# Editing a minibinder against a DUF488 domain protein

A surface that places carboxylates beside aliphatic side chains poses two chemical problems at once. Charged groups need polar partners when water is displaced, whereas hydrocarbon favors a close, dry fit. The helices and chain terminus of this DUF488 domain-containing protein from Microbacterium presented such a surface to a 67-residue minibinder. All structures and effects on binding described here came from computation, not experiment.

Target sequence: MIGIGYEGLSGDQLVASLKAEGIEVLVDVRLTPLSRKPGLSKRALSAALTAAGIRYVHDRRLGNPKENRSAYADAASEDGVAARARYRELISGGEGADAVRELAALAEEHAVAVLCFEADQTHCHREQVIAAVKEVVTSVLV

Starting binder: QFPYGSLKGSESITDDVLRRMIRDDRRAGNIKLAAEQQDVLDTTGPDVKAAKKKRLYRILMIIFGDQ

Structure prediction before any mutation:
């Protein structure tokens, strides 16, 4: 399971990257999959991926609230640490935890990529989604 | 509400990671790699075995991969 960000990519470049990685399912973890960049809105992206034989899934339960995003740019700052802690808590229970478990089950059956905006995975909540799935899967070994 | 639709994953997380990689390769005596991981955890046919090996590979990449 890999992460991918569309920052600096066209829709065609994103699809080409996913094909090159052999991805079967793209899971969009943007809270609101809006983009003015052509081909990167939910509807346009879904259509392009379907044409490429890639399933598109939007999972709002894994979204990062808008007010929690800007602090991700500086992971070492107090605000950056706090924002990451808030997101981690958000996906540790309720619908978020359900989404993580469902994503783990999906990644067992398919080659999955997790999508958000930032090219740098350390500046985006998708890194924490990937880590949470790893924790669920690894917990089986205990 | 199932955002994944018909893409639901398996229940087993590859048969509890091939039952803890067959009790840690039979307590590290490895015993022909725990009888080839107990013939890929008691599969019933080459197509079923091939599918389960793919699932196992994906799970192991999640546990031990960096992505």
């Amino acid at each position: 399971m890999i992460g991918i960000g569309y920052e600096g990519l066209s829709g065609d470049q994103l699809v080409a990257s996913l094909k090159a990685e052999g991805i079967e399912v793209l899971v969009d973890v943007r809270l609101t999959p809006l983009s003015r960049k052509p081909g990167l809105s939910k509807r346009a992206l879904s259509a392009a991926l379907t044409a490429a034989g890639i399933r598109y899934v939007h999972d709002r339960r894994l979204g990062n609230p808008k007010e929690n995003r800007s602090a991700y740019a500086d992971a070492a700052s107090e605000d950056g640490v706090a924002a990451r802690a808030r997101y981690r808590e958000l996906i540790s229970g309720g619908e978020g935890a359900d989404a993580v478990r469902e994503l783990a089950a999906l990644a067992e059956e398919h080659a999955v990529a997790v999508l958000c905006f930032e090219a740098d995975q350390t500046h985006c909540h998708r890194e924490q989604v990937i880590a949470a799935v790893k924790e669920v899967v690894t917990s089986v070994l205990v | 509400q199932f955002p994944y639709g018909s893409l639901k994953g398996s229940e087993s997380i590859t048969d509890d990671v091939l039952r803890r990689m067959i009790r840690d390769d039979r307590r590290a005596g490895n015993i022909k790699l725990a009888a080839e991981q107990q013939d890929v955890l008691d599969t019933t046919g080459p197509d079923v075995k091939a599918a389960k090996k793919k699932r196992l590979y994906r799970i192991l990449m999640i546990i031990f991969g960096d992505q």

In the starting model, binder helix 3 lay against the target, with Arg55 and Arg58 at target Glu108 and Glu109, and Ile59, Ile62 and Ile63 around target Val137. The binder's N-terminal loop and helix 1 made further contacts. Each variant was built on, and compared with, the best design so far, called the template. Edited residues always belong to the binder.

## Arg55 to Ala and Arg58 to Ser

This pair of edits can be thought of as a downgrade to predicted binding. Arg55 had formed a salt bridge with target Glu109, and Arg58 had hydrogen-bonded to the backbone of target Glu108 and Glu109. The short replacements offered neither the charge nor the reach, and no reliable complex emerged.

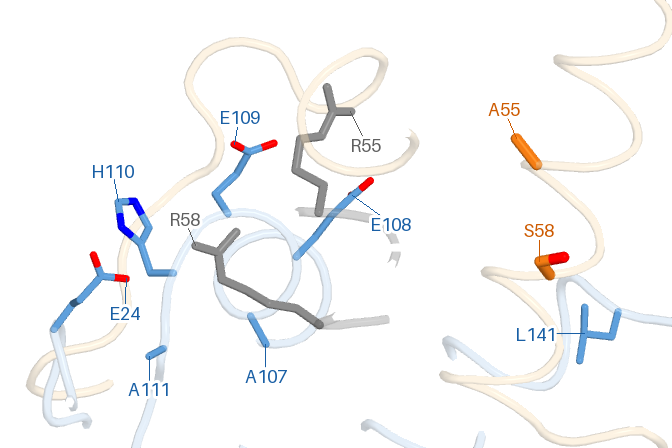
Arg55 to Ala and Arg58 to Ser, overlaid on the earlier pose near target Glu108, Glu109 and His110, with old side chains gray, new ones orange and target residues blue. In every panel, a dashed line is a polar contact in that particular model; the description keeps to bonds found in a majority of the models.

## Arg55 to Asn

When Arg55 alone was changed to Asn, the modelled complex was weaker. The variant could not be placed with confidence, suggesting that a short, neutral amide was no substitute for a cation beside two target glutamates.

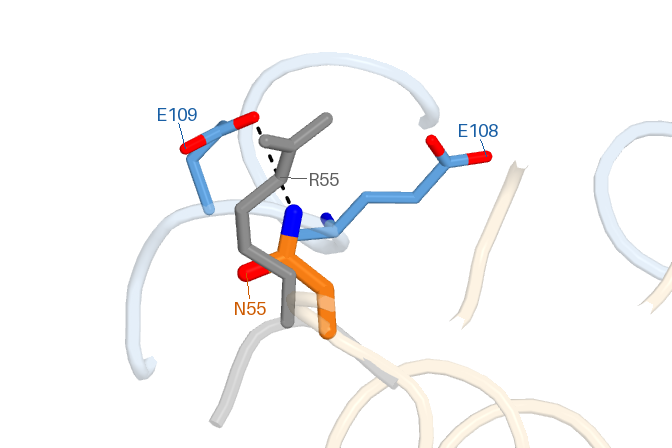
Arg55 to Asn beside target Glu108 and Glu109.

## Arg58 to Glu and Gln67 to Met

These edits rendered the binder less potent in the prediction and left its position uncertain. Glu58 brought negative charge to an acidic patch and could not donate arginine's hydrogen bonds. That was a plausible cause, although terminal Gln67, which had touched target Ile2, changed too.

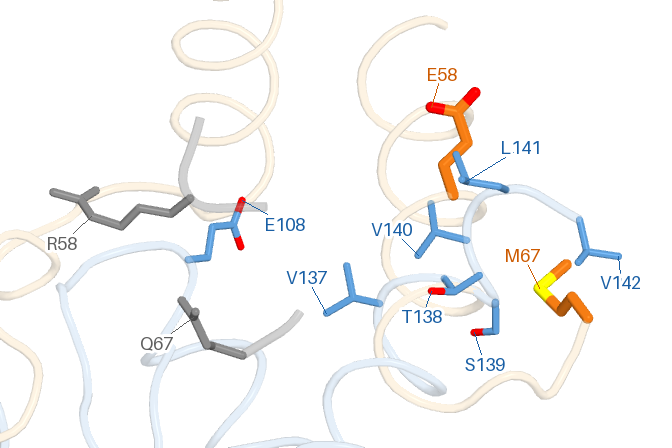
Arg58 to Glu and Gln67 to Met, overlaid on the earlier pose with target Glu108 and Val137 through Val142.

## Ile62 to Arg

The computed affinity conferred by Ile62 to Arg trailed that of the template. Ile62, in helix 3, had rested against target Lys134 and Val137. A long cation probably suited neither neighbor, and no dependable pose was found.

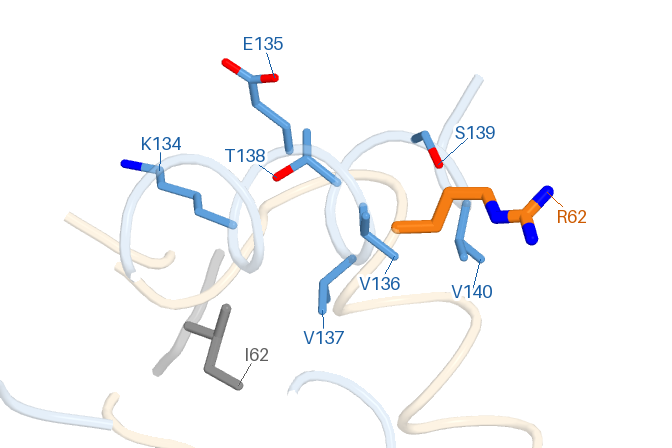
Ile62 to Arg, overlaid on the earlier pose near target Lys134 and Val137.

## Thr14 to Arg

The Thr14 to Arg variant was a weaker predicted binder. This loop threonine had hydrogen-bonded to target Glu108 through both backbone and side chain. Arginine yielded no trustworthy complex despite its complementary charge, perhaps because that arrangement needed a compact residue.

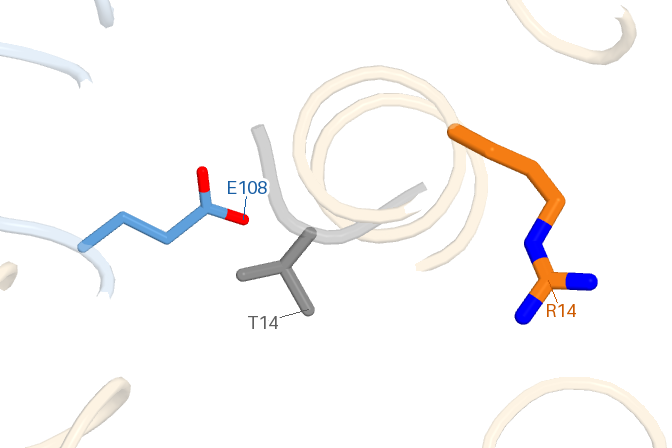
Thr14 to Arg, overlaid on the earlier pose at target Glu108.

## Ser12 to Asn

Ser12 to Asn amounted to a large upgrade in predicted binding. Loop residue Ser12 had only grazed target Glu108, and Asn12 made no lasting contact, so local interactions did not explain the gain. The binder shifted, however. Its Tyr4 lost contact with target Val27, Val57 and Asp59, while Lys32 and Leu33 in helix 2 settled against target Leu141, with Leu33 forming a backbone-to-backbone hydrogen bond. The edit may have acted indirectly through loop conformation. This variant became the template.

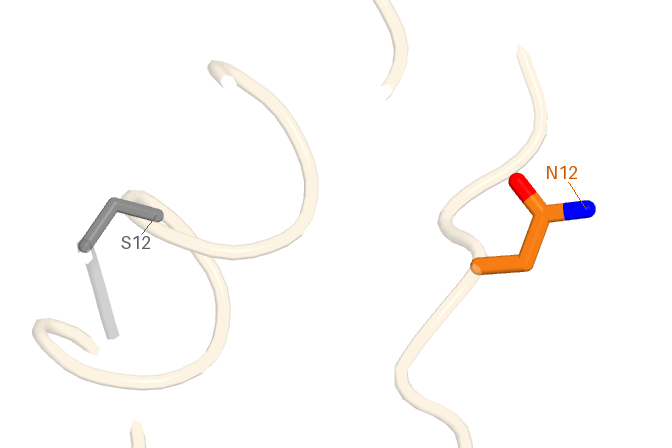
Ser12 to Asn, with the old binder overlaid on the new pose and no target residue near enough to draw.

## Ile62 to Ser

With Ile62 changed to Ser, the modelled complex was much weaker. In the shifted pose, Ile62 had nestled among target Ala107, Val133, Lys134 and Val137. Small, polar serine presumably left this largely hydrophobic pocket unfilled, and the binder found no convincing position.

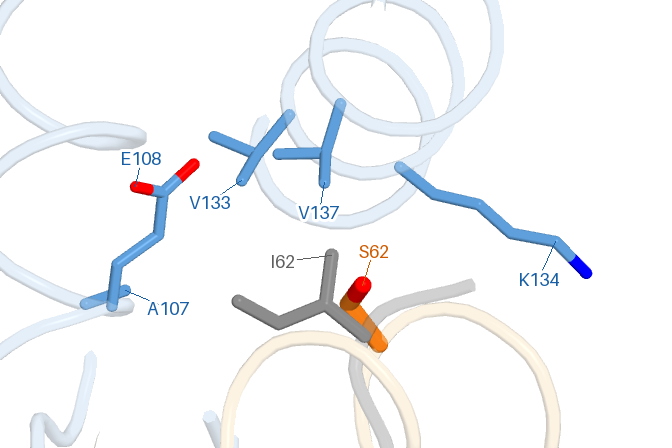
Ile62 to Ser, overlaid on the earlier pose among target Ala107, Val133, Lys134 and Val137.

## Arg55 to Ile

Arg55 to Ile made the binder far less potent in the calculation. Arg55 had by now formed salt bridges with both target Glu108 and Glu109, which a hydrocarbon could not do. As with Ala and Asn here, no reliable pose resulted, consistent with a need for positive charge.

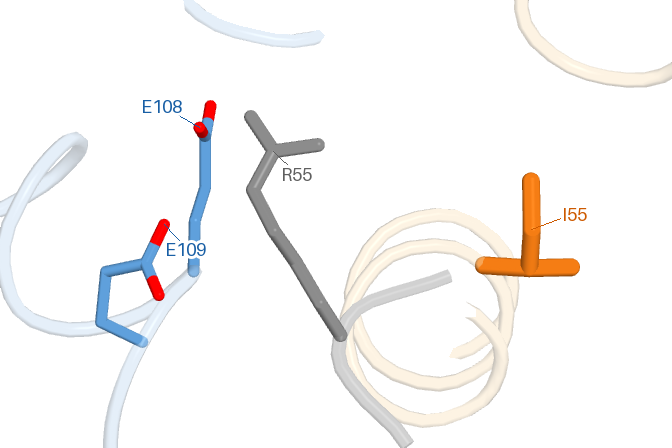
Arg55 to Ile, overlaid on the earlier pose beside target Glu108 and Glu109.

## Lys32 to Glu

The expected affinity with Lys32 changed to Glu fell far below the template's. Lysine had lain against target Leu141, whereas glutamate merely brushed it and Val140. Binder Ile59 gained contact with Leu141, but Leu33 lost its backbone hydrogen bond and Ile63 left target Thr138 and Leu141. A shorter, anionic side chain may have been a poor match for the target's C-terminal end.

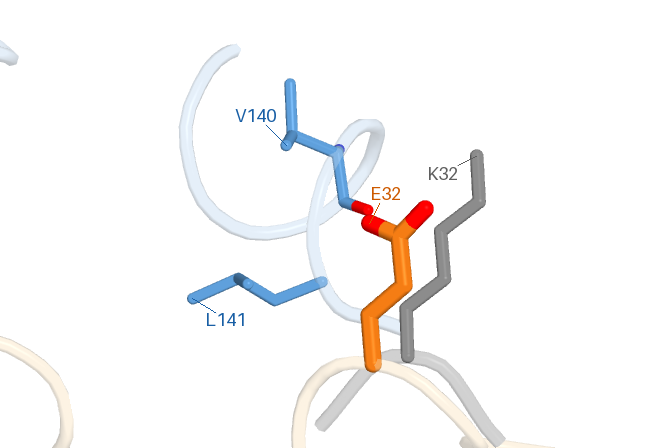
Lys32 to Glu near target Val140 and Leu141.

## Leu33 to Trp and Phe64 to Tyr

This double variant was predicted to bind much more weakly. Trp33 still touched target Leu141, but the backbone hydrogen bond was gone, and Tyr64 lost phenylalanine's slight contact with target Val142. Binder Lys32 also left Leu141, and Ile63 exchanged contact with Val142 for a backbone hydrogen bond to target Lys134. The bulky indole may have displaced the target's tail, though neither edit was tested alone.

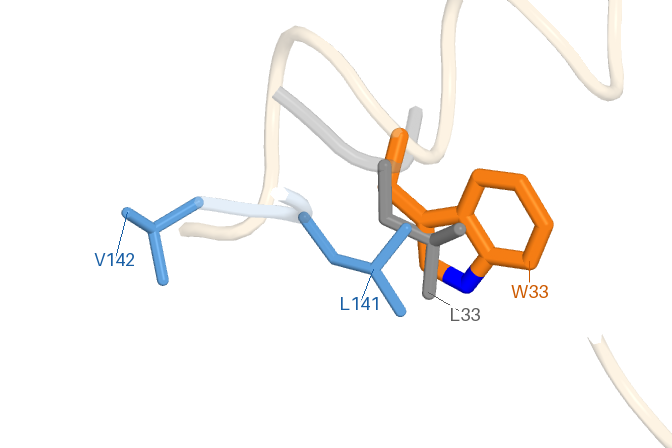
Leu33 to Trp beside target Leu141 and Val142.

## Arg58 to Asn

Arg58 to Asn can be regarded as an upgrade to computed binding. In the template, Arg58 had leaned on target Glu109 and His110 without its original hydrogen bonds. Asn58 instead lay against target Glu108 and hydrogen-bonded to its backbone. Binder Lys54 gained a salt bridge with target Glu24, Ile59 reached target Leu141, and Ile62 reached Glu108. The shorter donor apparently let helix 3 seat better, and the edit was carried forward.

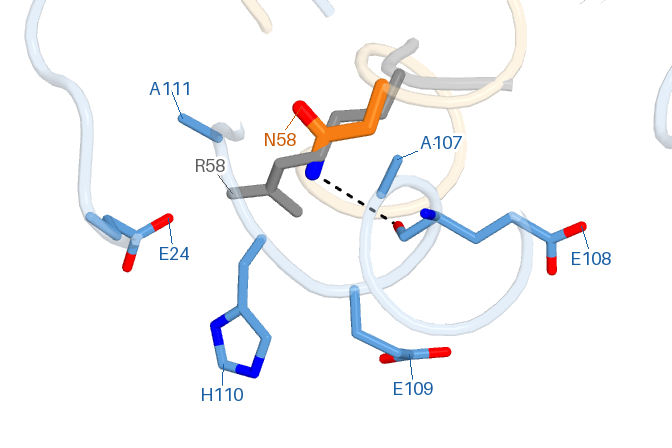
Arg58 to Asn near target Glu24, Glu108, Glu109 and His110.

## Asn58 to Tyr and Ile62 to Val

When these edits were introduced, the predicted complex was far weaker and its geometry uncertain. Tyrosine put a large ring where the amide had met the backbone of target Glu108, while valine removed a carbon from the pocket beside target Val137. Either could have spoiled the fit.

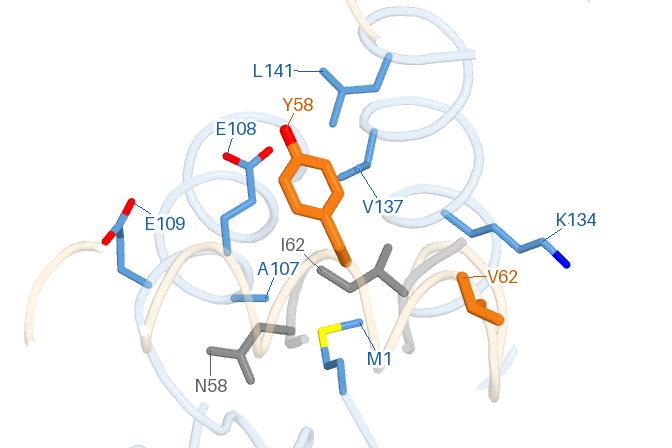
Asn58 to Tyr and Ile62 to Val, overlaid on the earlier pose near target Ala107, Glu108 and Val137.

## Ile62 to Tyr and Asp66 to Glu

This pair rendered the binder much less potent by prediction, with no credible pose. Loop residue Asp66 had made no steady contact, so crowding of the Ile62 pocket by tyrosine was the likelier, though unisolated, cause.

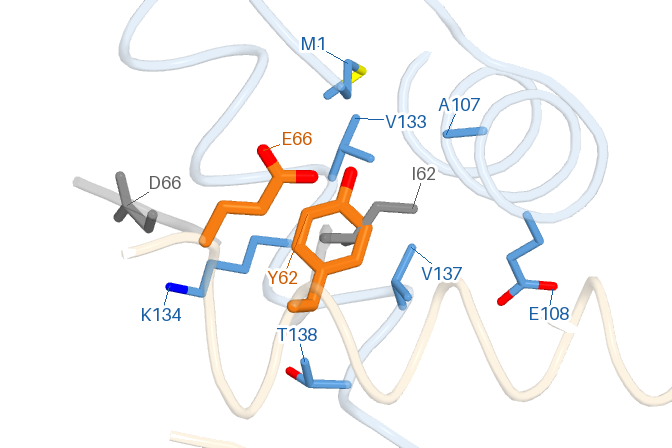
Ile62 to Tyr and Asp66 to Glu near target Ala107, Val133, Lys134 and Val137.

## Lys32 to Arg and Pro46 to Ala

The modelled affinity conferred by these edits trailed the template's by a wide margin, and no placement was reliable. Arginine kept the charge of Lys32, which had touched target Leu141, and Pro46 in helix 3 lay outside the interface. The contacts offered no explanation.

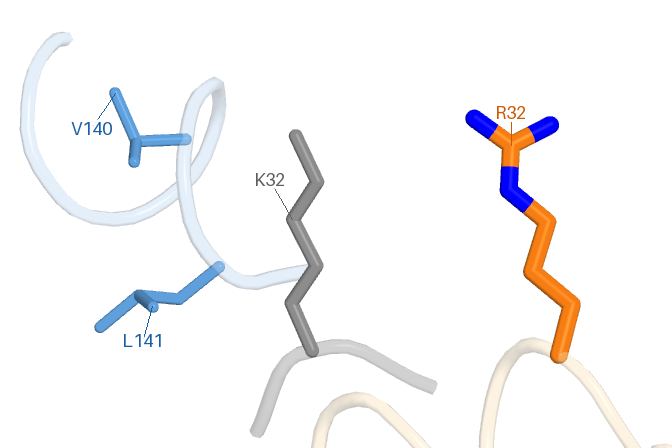
Lys32 to Arg, overlaid on the earlier pose at target Val140 and Leu141.

## Asn58 to Asp and Ile62 to Gln

This variant was expected to be a far weaker binder than the template. Aspartate lacked asparagine's hydrogen-bond donor and faced acidic target Glu108, while glutamine put a polar group into the Ile62 pocket. Either or both may explain why no dependable complex formed in the model.

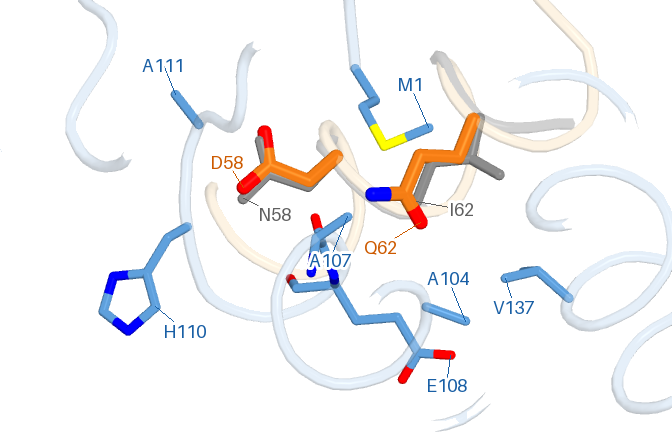
Asn58 to Asp and Ile62 to Gln, overlaid on the earlier pose near target Ala107, Glu108 and Val137.

## Asn30 to Tyr and Lys54 to Arg

Together these edits were a large downgrade to predicted binding. Loop residue Asn30 had touched target Val142, and Lys54 had paired with target Glu24, but neither replacement held a contact. The binder shifted, losing the Leu33 backbone hydrogen bond and the contacts of Ile59 and Ile63 with target Leu141 and Val142, respectively. Keeping a positive charge did not preserve the salt bridge in this combination.

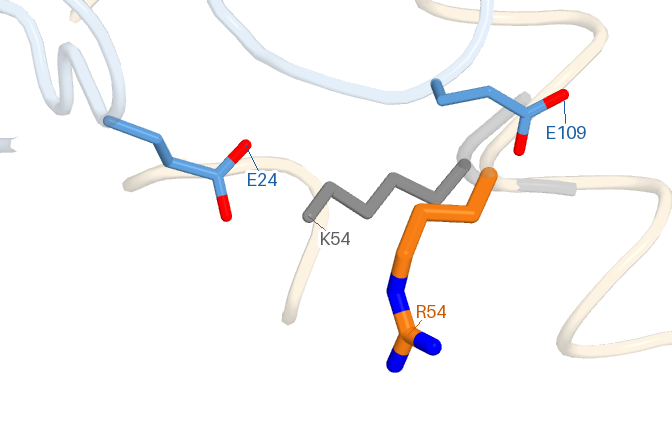
Lys54 to Arg near target Glu24 and Glu109.

## Lys32 to Arg and Glu36 to Leu

With these two helix 2 edits, the computed complex was tighter. Arg32 kept the contact with target Leu141 and added a hydrogen bond to the backbone of target Val140. Leu36, like Glu36, only skimmed Leu141, although it removed a charge near that hydrophobic residue. Because Arg32 had fared badly alongside Ala46, the gain could not be assigned to arginine alone. Both edits entered the template.

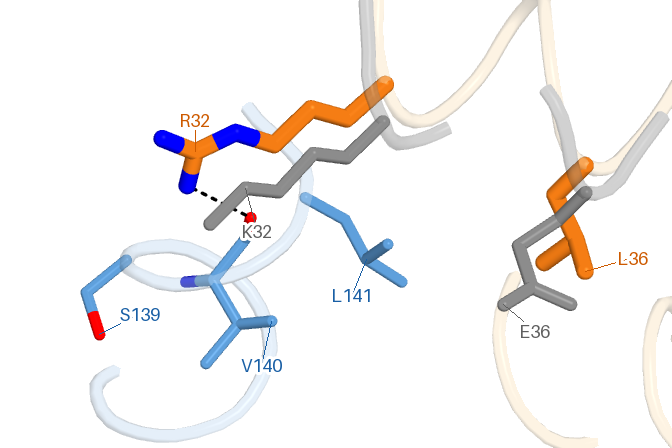
Lys32 to Arg and Glu36 to Leu beside target Ser139, Val140 and Leu141.

## Ser6 to Glu and Pro46 to Ala

These edits left predicted potency about the same, and the template was retained. Neither position engaged the target before or after, although binder Ile59 lost contact with target Leu141. Ala46 was tolerated here, so the earlier loss with Arg32 and Ala46 seemed to depend on sequence context.

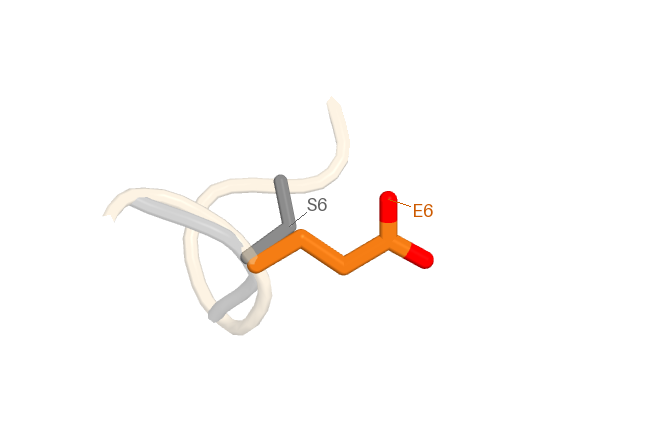
Ser6 to Glu, with no target residue near enough to draw.

## Ile63 to Asp

The expected affinity conferred by Ile63 to Asp lay far below that of the template. Ile63 had covered target Val137, Leu141 and Val142. Asp63 instead hydrogen-bonded to target Thr138 and, through its backbone, to target Lys134. Binder Arg32 gained contact with Val142 but lost its bond to target Val140. The new polar contacts apparently did not repay the lost hydrophobic packing.

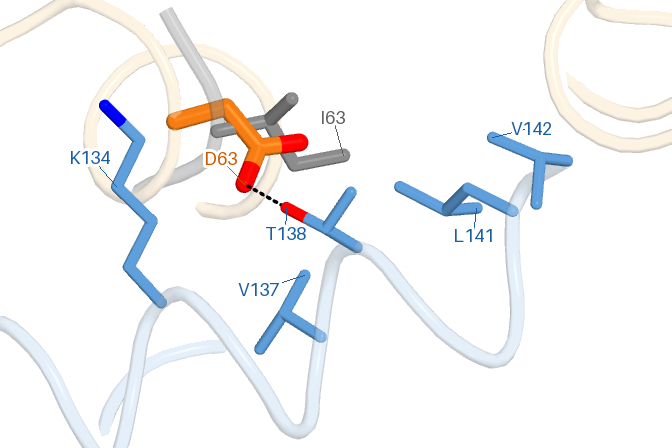
Ile63 to Asp among target Lys134, Val137, Thr138, Leu141 and Val142.

## The resulting design

The best design carried Ser12 to Asn, Lys32 to Arg, Glu36 to Leu and Arg58 to Asn. It was predicted to bind far better than the starting binder, with a confidently modelled interface.

Final binder: QFPYGSLKGSENITDDVLRRMIRDDRRAGNIRLAALQQDVLDTTGPDVKAAKKKRLYNILMIIFGDQ

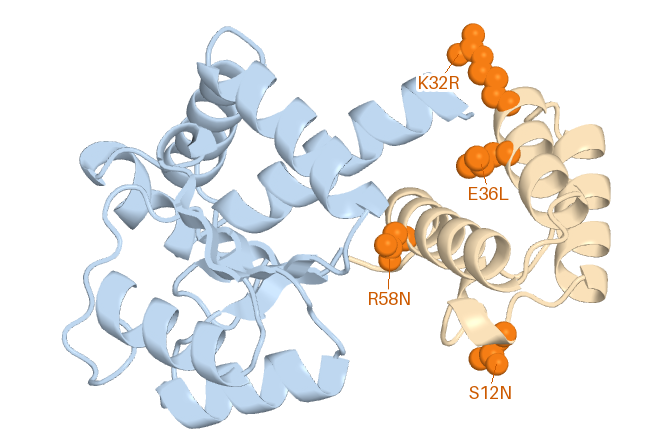
The whole final complex, with the target pale blue, the binder pale orange and side chains that differ from the start as orange spheres.

## What the target asks of a binder

At the target's acidic patch, the predictions favored binder Arg55 paired with Glu108 and Glu109, Lys54 paired with Glu24, and a short, neutral donor, Asn58, at the backbone of Glu108. On the hydrophobic face, they favored branched aliphatic side chains: binder Ile62 among target Ala107, Val133, Lys134 and Val137, flanked by Ile59 and Ile63 reaching target Leu141. At the target's tail, they favored backbone hydrogen bonds from binder Leu33 to Leu141 and from Arg32 to Val140, the latter in combination with Leu36. Asn12 was favored too, despite making no steady contact.

The predictions argued against removing the charge at binder position 55, placing acids at 32 or 63, or replacing Ile62, for which no tested substitute fared well. Acidic residues at 58 and aromatic ones at 30, 33 or 58 also looked unfavorable, although they were tested only alongside other edits.